Our target is a 4Fe-4S ferredoxin-type domain-containing protein from Anaerolineae.

Target sequence: MPKRAVFLNYQRCEPQNCEQGVCRAALLCKRHVLQQPQPYEAPELNAEMCLGCALCTTACPSKAVQVLP

The binder we begin with, our first parent sequence: SPSVSVEVYEDGGNTMISIDIDGENTIINVDKILKLASLLPDGEKKKVKIAIKNFIDFVLYNKDELSPESVAMVARAFIGFVKEVIKKAEALQ

The predicted pose of the binder on its target:
């Protein structure tokens, strides 16, 4: 079965546009695939932890978190 | 599906990224990009560093498990981001 994965498009990621600078996609991901070092900073991506649920893609207002085909 | 090849290598003490998508080659000098990014506000500079680290990790450890379509998508996004960084940094000079 093909494995779904996500990636973070850093061109679209503008933490200043997030409420209180907090990445909601990182908060939703219980596998810590996306981890924000501090508010107002772009999250880091630990793609190897991703199980492919794609829930995080729904939380980014700038659609910076995307599902890979 | 696209033809895609991505490689990280050293050239003269610089870290280089070569991206070939459907015969179109892009070469990125990581050290030069980081030097240009030093002209940007601290938040943007940190984003550049994170993006580069994530892409290098992707090339070295993750891309082989993904389809060519996925690798090309990630690589195109990285190229677009680097071009934006260059444009922003040049506007400040």
């Amino acid at each position: 079965m093909p494995k779904r994965a996500v990636f973070l498009n850093y061109q679209r990621c503008e933490p200043q546009n997030c409420e209180q600078g907090v990445c909601r996609a990182a908060l939703l991901c219980k596998r810590h695939v996306l981890q924000q070092p501090q508010p107002y900073e772009a999250p880091e991506l630990n793609a190897e932890m991703c199980l492919g649920c794609a829930l995080c893609t729904t939380a980014c207002p700038s659609k910076a978190v995307q599902v890979l085909p | 599906s696209p033809s895609v090849s991505v490689e990280v290598y050293e050239d003269g003490g610089n870290t280089m990224i070569s991206i070939d998508i459907d015969g179109e080659n892009t070469i990125i000098n990581v050290d030069k990009i980081l030097k240009l990014a030093s002209l940007l506000p601290d938040g943007e500079k940190k984003k550049v560093k994170i993006a580069i680290k994530n892409f290098i990790d992707f090339v070295l450890y993750n891309k082989d498990e993904l389809s060519p379509e996925s690798v090309a998508m990630v690589a195109r996004a990285f190229i677009g981001f680097v071009k934006e960084v260059i444009k922003k940094a040049e506007a400040l000079q």

Every structure here is a computed model, and every verdict on binding is inferred from such models; nothing was measured.

The first mutant is N54Q/G80D, and it is predicted to bind better than the parent sequence. Position 54 is on the binder's second helix, where N54 hydrogen-bonds to the target's Y10 and rests against it. Q54 keeps the Y10 contact, reaches the target's E44 and L45, and trades the old hydrogen bond for one to the backbone of L45. The longer amide probably helps by touching more of the target. On the third helix, residue 80 only grazes the target's Q11 before and after, so its share is unclear. Both replacements are carried forward.

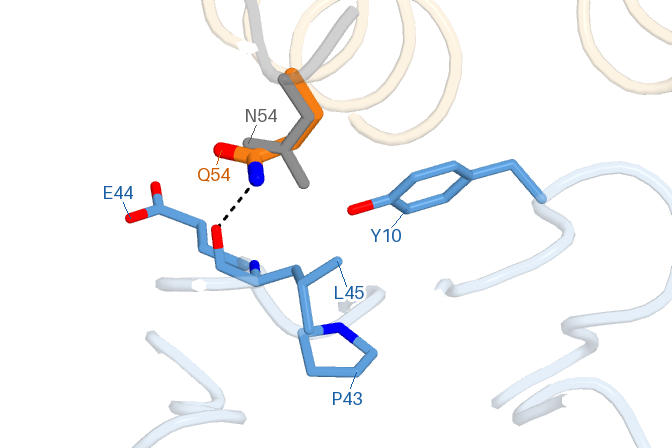
Close-up of N54Q, with the old side chain in gray, the new one in orange, and the target's Y10, P43, E44 and L45 in blue. These views use one predicted model apiece and draw its polar contacts as dashes; only those that persist from model to model count as bonds in the text.

Next comes G43L/E69W. Predicted affinity rises again, and both replacements join the parent sequence. G43, on the second helix, has no steady contact with the target; L43 lies against the target's Y40. A leucine offers that ring a nonpolar surface that glycine lacks, which may be part of the gain. At the start of the third helix, residue 69 touches the target's P69 as glutamate and as tryptophan alike, so the contacts say little about E69W.

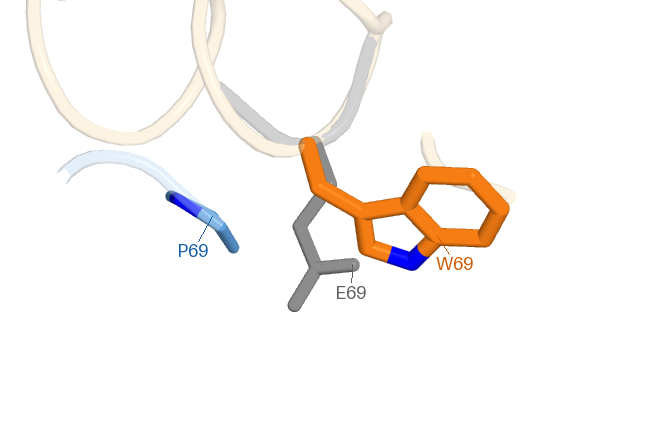
Close-up of E69W beside the target's P69.

Now we take A51K/Q54V, two replacements on the second helix. This mutant is predicted to bind far worse, and the parent sequence stands. In the parent, A51 sits against the target's Y10, while Q54 touches Y10, E44 and L45 and hydrogen-bonds to the backbone of L45. The model finds no reliable placement for the mutant, so we can't read new contacts. Valine certainly cannot supply the side-chain hydrogen bond, and lysine puts a long, charged chain where a small one sat. Either could be at fault.

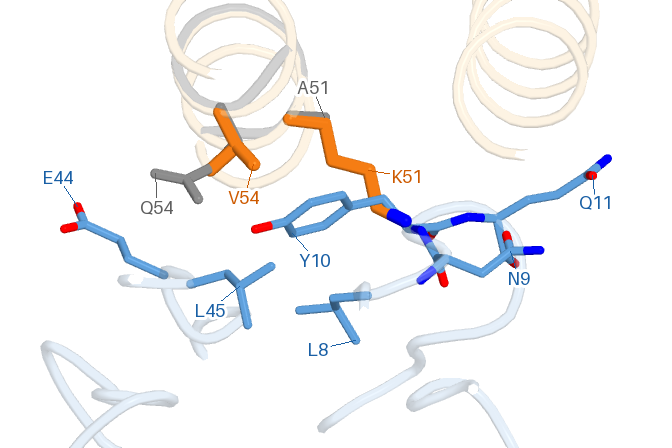
Close-up of Q54V and A51K, laid onto the earlier design's pose, with the target's L8, N9, Y10, Q11, E44 and L45.

The following mutant is M73F/F81R, both on the third helix. Predicted binding is much weaker, so neither replacement is kept. M73 touches the target's F7, Q66 and P69; F73 holds F7 and P69 and swaps Q66 for L68. F81 lies against the target's Y10 and Q11, whereas R81 keeps only Q11. Losing an aromatic side chain beside Y10 is a plausible cause, though the pair doesn't separate the two effects.

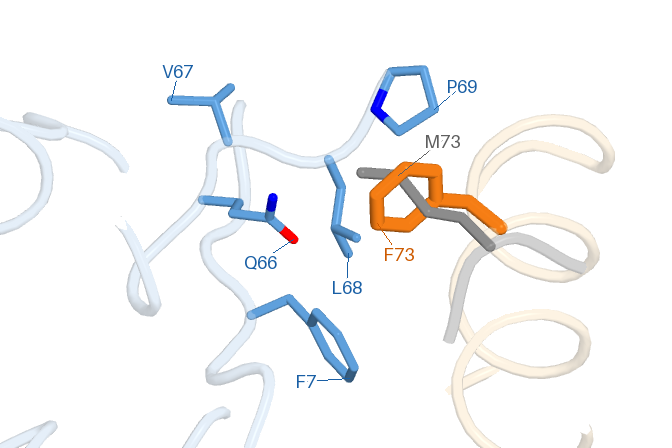
Close-up of M73F with the target's F7, Q66, V67, L68 and P69.

We stay on that helix with D80N/F81A. It is expected to reduce affinity greatly, and the parent sequence is unchanged. Residue 80 grazes the target's Q11 either way. F81 loses its hold on Y10 when cut back to alanine, and A81 only brushes Q11. The binder's E84 also gives up its hydrogen bond to Q11. The small alanine probably leaves too little surface here, but D80N changes a charge at the same time and can't be cleared.

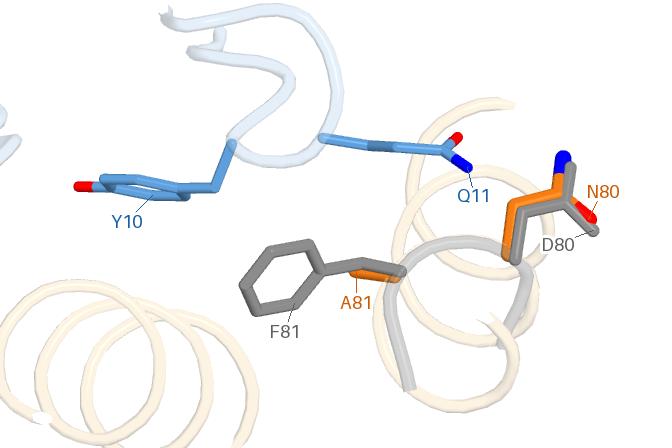
Close-up of F81A and D80N with the target's Y10 and Q11.

L43G/K88R is next, and predicted affinity falls, though less steeply. We keep the parent sequence. L43G restores the original glycine and gives up the contact with the target's Y40. K88, late in the third helix, has no steady contact as lysine or arginine, and its charge is the same. The lost leucine surface is therefore the likelier reason. Elsewhere, the binder's K46 lets go of the target's E41, and E84 loses its hydrogen bond to Q11.

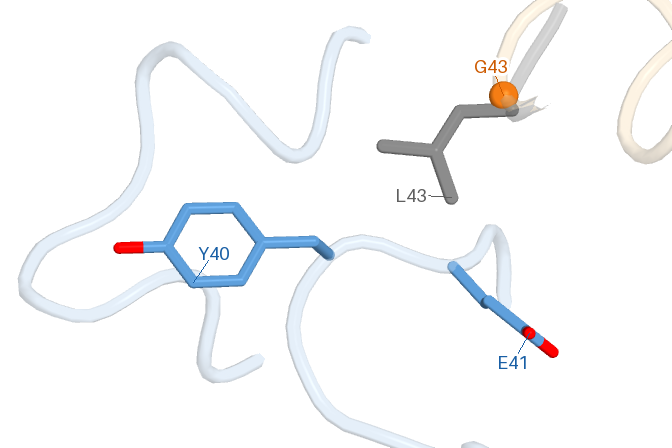
Close-up of L43G with the target's Y40 and E41.

Then we have I50A/M73F, one replacement on each of the two helices. This one is predicted to bind better, and both changes enter the parent sequence. Residue 50 touches the target's Y10 as isoleucine and as alanine. F73 again meets F7, L68 and P69, this time without F81R alongside, so M73F is not harmful in every setting. The binder's K47 gains contact with Y10, while Q54 lets go of E44 and L45. The smaller alanine may ease the fit around Y10, but the pair leaves that unproven.

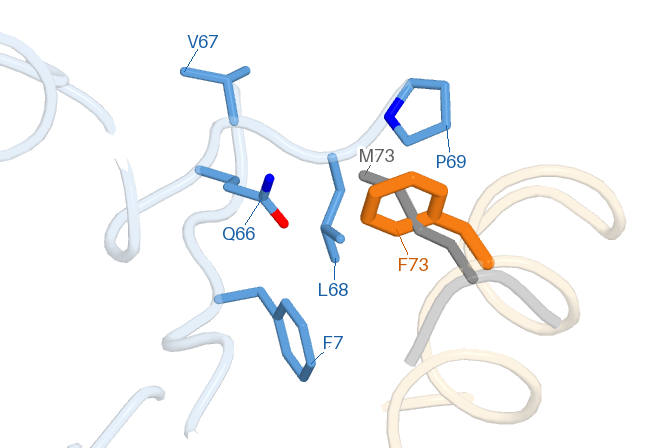
Close-up of M73F with the target's F7, Q66, V67, L68 and P69.

Consider A50L/E84K. Predicted binding is far weaker, and the parent sequence holds. A50 rests on the target's Y10, and E84, on the third helix, contacts Q11 and hydrogen-bonds to it. The mutant has no placement the model trusts, so its contacts are unknown. Leucine is bulkier than alanine, and E84K reverses a charge; we can't say which matters more.

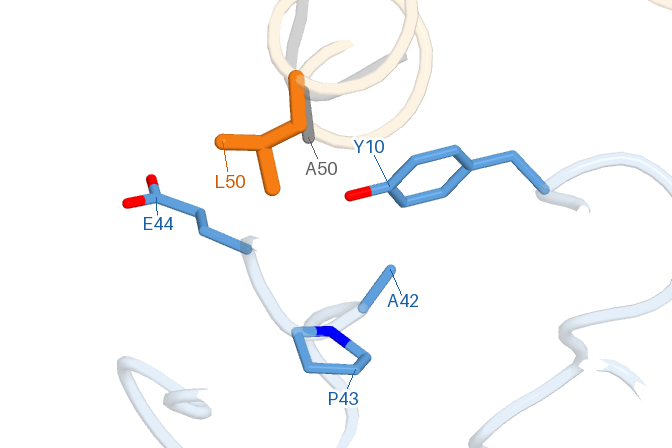
Close-up of A50L, laid onto the earlier design's pose, with the target's Y10, A42, P43 and E44.

A50W/Q54F puts two large aromatics on the second helix. It is predicted to bind far worse, so both are dropped. Yet W50 gains plenty: contacts with the target's P37 and E44, and hydrogen bonds to E41 and the backbone of A42, on top of Y10. In the current parent, Q54 touches F7 and Y10 and hydrogen-bonds to the backbone of L8. F54 keeps F7, adds L45, and loses Y10 and that hydrogen bond. The binder's K47 also loses its salt bridge with the target's E14. Those polar losses may outweigh the new contacts.

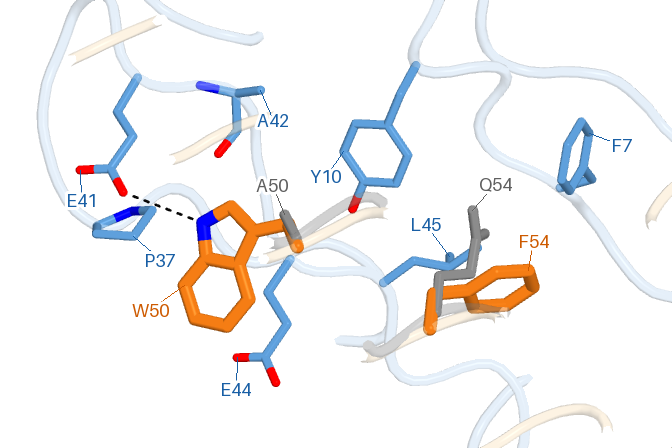
Close-up of A50W and Q54F with the target's F7, Y10, P37, E41, A42, E44 and L45.

Back on the third helix, the mutant is S70I/F73E. Predicted affinity drops sharply, and the parent sequence remains. S70 touches the target's L68 and hydrogen-bonds to the backbone of P69; I70 touches both residues but cannot make that bond. F73 sits on F7, L68 and P69, while E73 merely brushes Q66. A negative charge suits that largely nonpolar patch poorly, so F73E is a reasonable suspect, with S70I possibly adding to the harm.

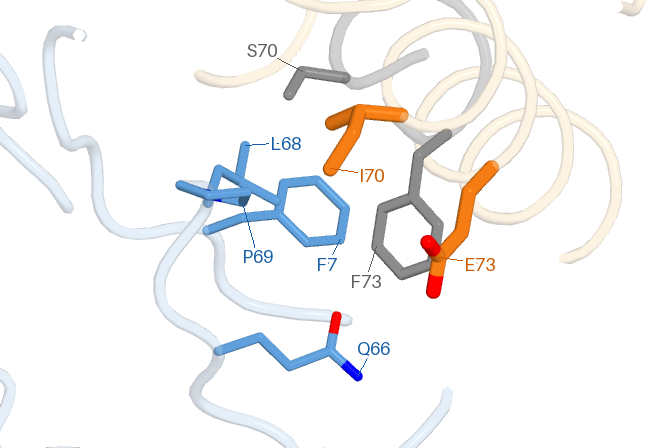
Close-up of F73E and S70I with the target's F7, Q66, L68 and P69.

With N62Q/V74G, predicted binding is stronger, and both replacements are carried forward. N62, near the end of the second helix, just reaches the target's A47; the longer Q62 makes a fuller contact. V74, on the third helix, touches F7 and L68, and G74 only skims them. F73 and A77 also let go of F7, and E84 loses its hydrogen bond to Q11. Q62 may help, but the contacts don't really explain a gain alongside so many losses.

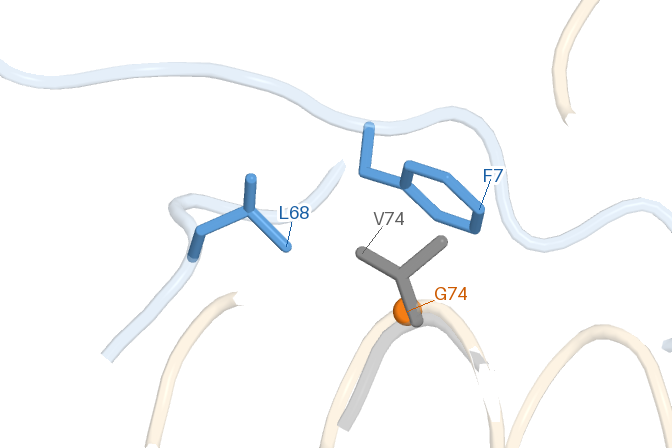
Close-up of V74G with the target's F7 and L68.

F73K/E84P also lies on the third helix, and this mutant is expected to reduce affinity. The parent sequence is kept. There, F73 now touches Q66, L68 and P69; K73 keeps the last two. E84 skims Q11, and P84 makes no steady contact. Further off, the binder's K47 loses its salt bridge with the target's E14, and Q62 leaves A47. Proline is generally a poor fit inside a helix, which may contribute, but F73K is an equally open suspect.

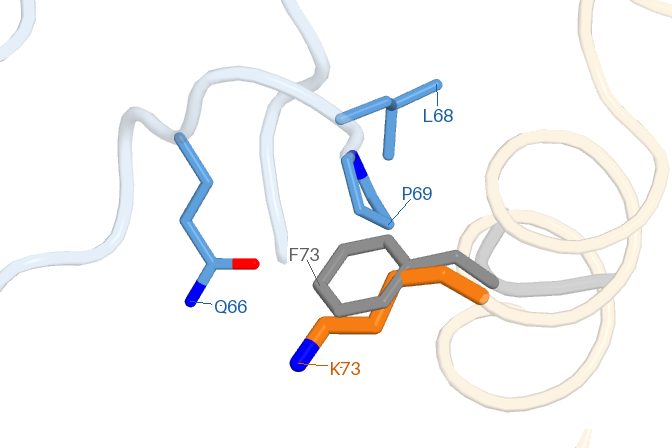
Close-up of F73K with the target's Q66, L68 and P69.

Next is N14D/Q54N. It is predicted to bind worse, and neither replacement is taken up. Residue 14, on a strand, has no steady target contact in either form. Q54 touches the target's F7, L8 and Y10 and hydrogen-bonds to the backbone of L8. N54, the residue we began with, keeps Y10 and gains L45, but loses the rest. The shorter amide seems the likelier cause, since it no longer makes that hydrogen bond.

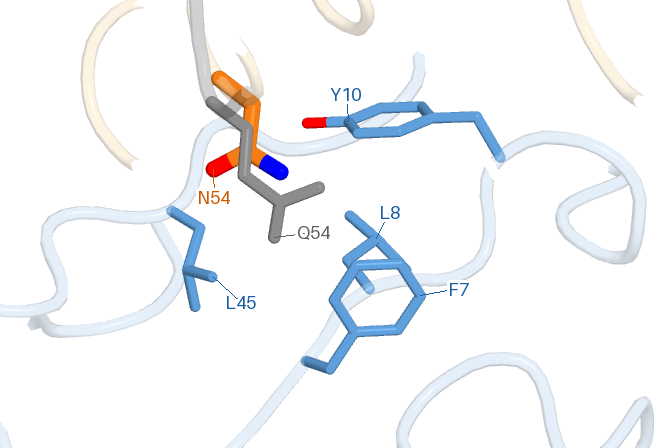
Close-up of Q54N with the target's F7, L8, Y10 and L45.

Position 54 returns in Q54I/D80N, and predicted affinity falls steeply. The parent sequence stays. I54 touches the target's Y10 and L45, but F7, L8 and the backbone hydrogen bond are gone. N80 skims Q11 just as D80 does. The binder's K47 loses its salt bridge with E14 as well. Isoleucine has no polar group to replace the amide, a likely part of the problem; D80N remains a possible contributor.

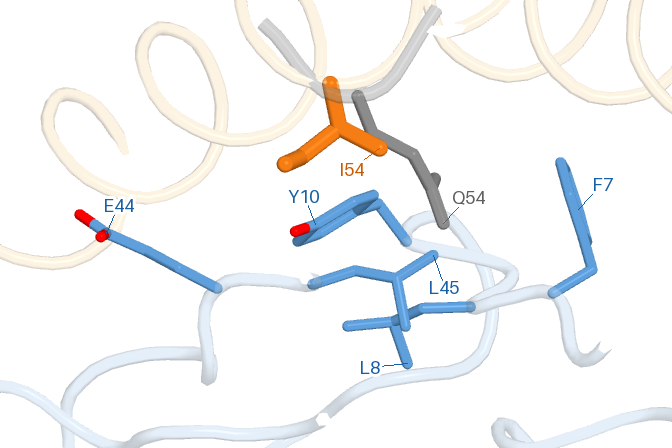
Close-up of Q54I with the target's F7, L8, Y10, E44 and L45.

Q54V/F73V follows, and it too is predicted to bind far worse than the parent sequence, which we retain. V54 has the same contacts as I54 did, Y10 and L45, again without the hydrogen bond to L8. V73 touches the target's F7, L68 and P69, so it is hardly stranded, though it is smaller than phenylalanine and not aromatic. The missing amide at 54 is a consistent explanation, but this pair can't assign the blame.

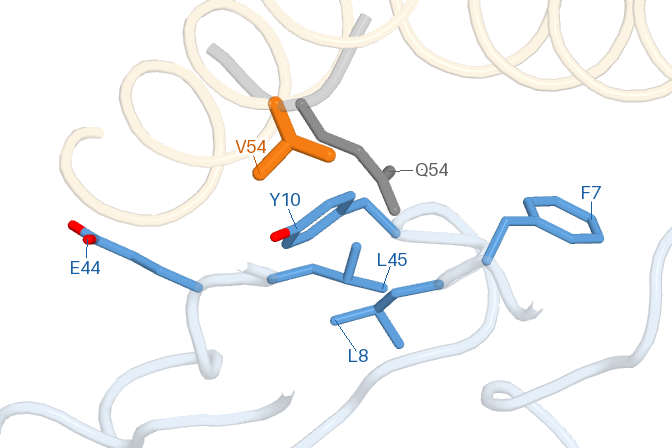
Close-up of Q54V with the target's F7, L8, Y10, E44 and L45.

For S3N/W69E, predicted binding is essentially unchanged, and the parent sequence stays as it is. Residue 3, in a loop, has no steady contact before or after. W69 now only grazes the target's P69, and E69, the original residue, does the same. With so little contact to lose, a flat result is unsurprising.

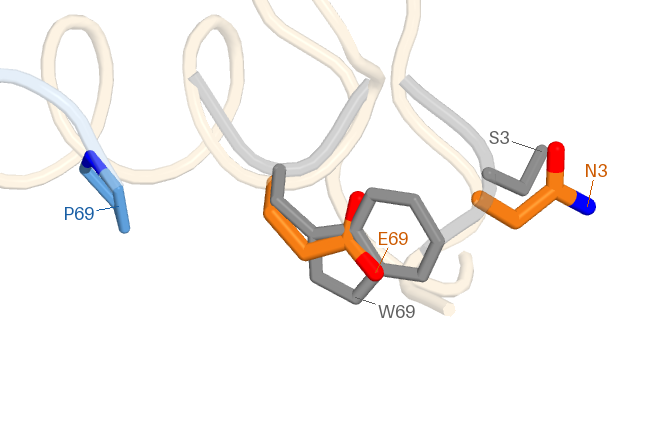
Close-up of W69E and S3N with the target's P69.

The last mutant is K46H/F81N. It is predicted to bind far worse, so neither replacement is adopted. On the second helix, K46 touches the target's E41; H46 does too, and adds a hydrogen bond to the backbone of A42. F81 meets Y10 and Q11, while N81 keeps only Q11. Losing the aromatic contact with Y10 is the likelier reason, though K46H may also cost something.

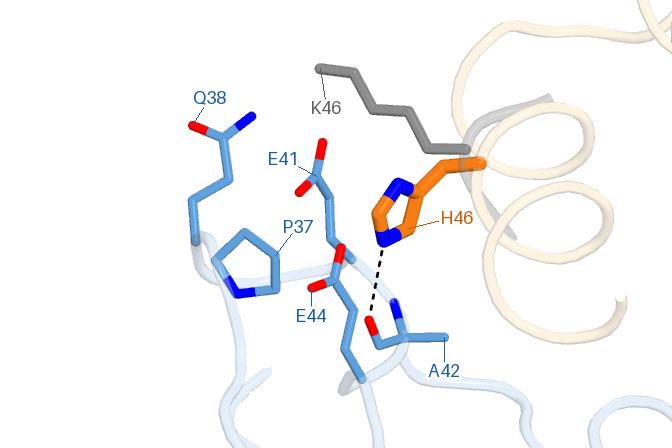
Close-up of K46H with the target's P37, Q38, E41, A42 and E44.

The best design overall is therefore the parent sequence that emerged from N62Q/V74G. It is predicted to bind far better than the starting binder, and it carries G43L, I50A, N54Q, N62Q, E69W, M73F, V74G and G80D.

Final binder sequence: SPSVSVEVYEDGGNTMISIDIDGENTIINVDKILKLASLLPDLEKKKVKAAIKQFIDFVLYQKDELSPWSVAFGARAFIDFVKEVIKKAEALQ

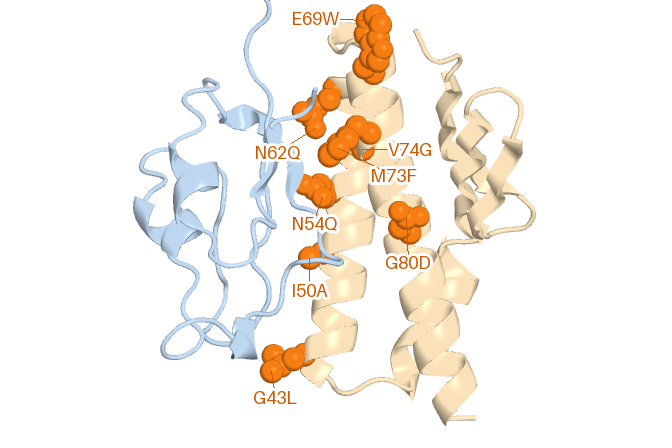
The whole final complex, with the target in pale blue, the binder in pale orange, and the side chains that differ from the start as orange spheres.

So what does this target want from a binder? The predictions favor two helices, one reaching Y10 and its neighbors, the other lying along F7, L68 and P69.

At 54, use glutamine. Asparagine, valine, isoleucine and phenylalanine all came out worse in its place, always with a partner replacement, and a long amide that can hydrogen-bond to the target's backbone fits that pattern. At 81, keep phenylalanine against Y10: arginine, alanine and asparagine each came with a large predicted loss, though never alone.

At 50 and 51, stay small beside Y10. Leucine or tryptophan at 50, and lysine at 51, all appeared in much weaker mutants. At 43, leucine is favored over glycine, for its contact with Y40.

At 73, a large nonpolar side chain looks best. Phenylalanine did well with I50A but not with F81R, while glutamate, lysine and valine all came in weaker pairs. Keep S70 for its hydrogen bond to the backbone of P69, with the caution that S70I was only tried beside F73E.

Keep K47 too. It was never replaced, but its salt bridge with the target's E14 was missing in three mutants, all predicted to be weaker. Position 69 seems tolerant, and the value of Q62 and G74 remains unseparated.

Above all, avoid trading a well-placed polar contact for sheer bulk: A50W/Q54F gained many contacts and was still predicted to bind far worse.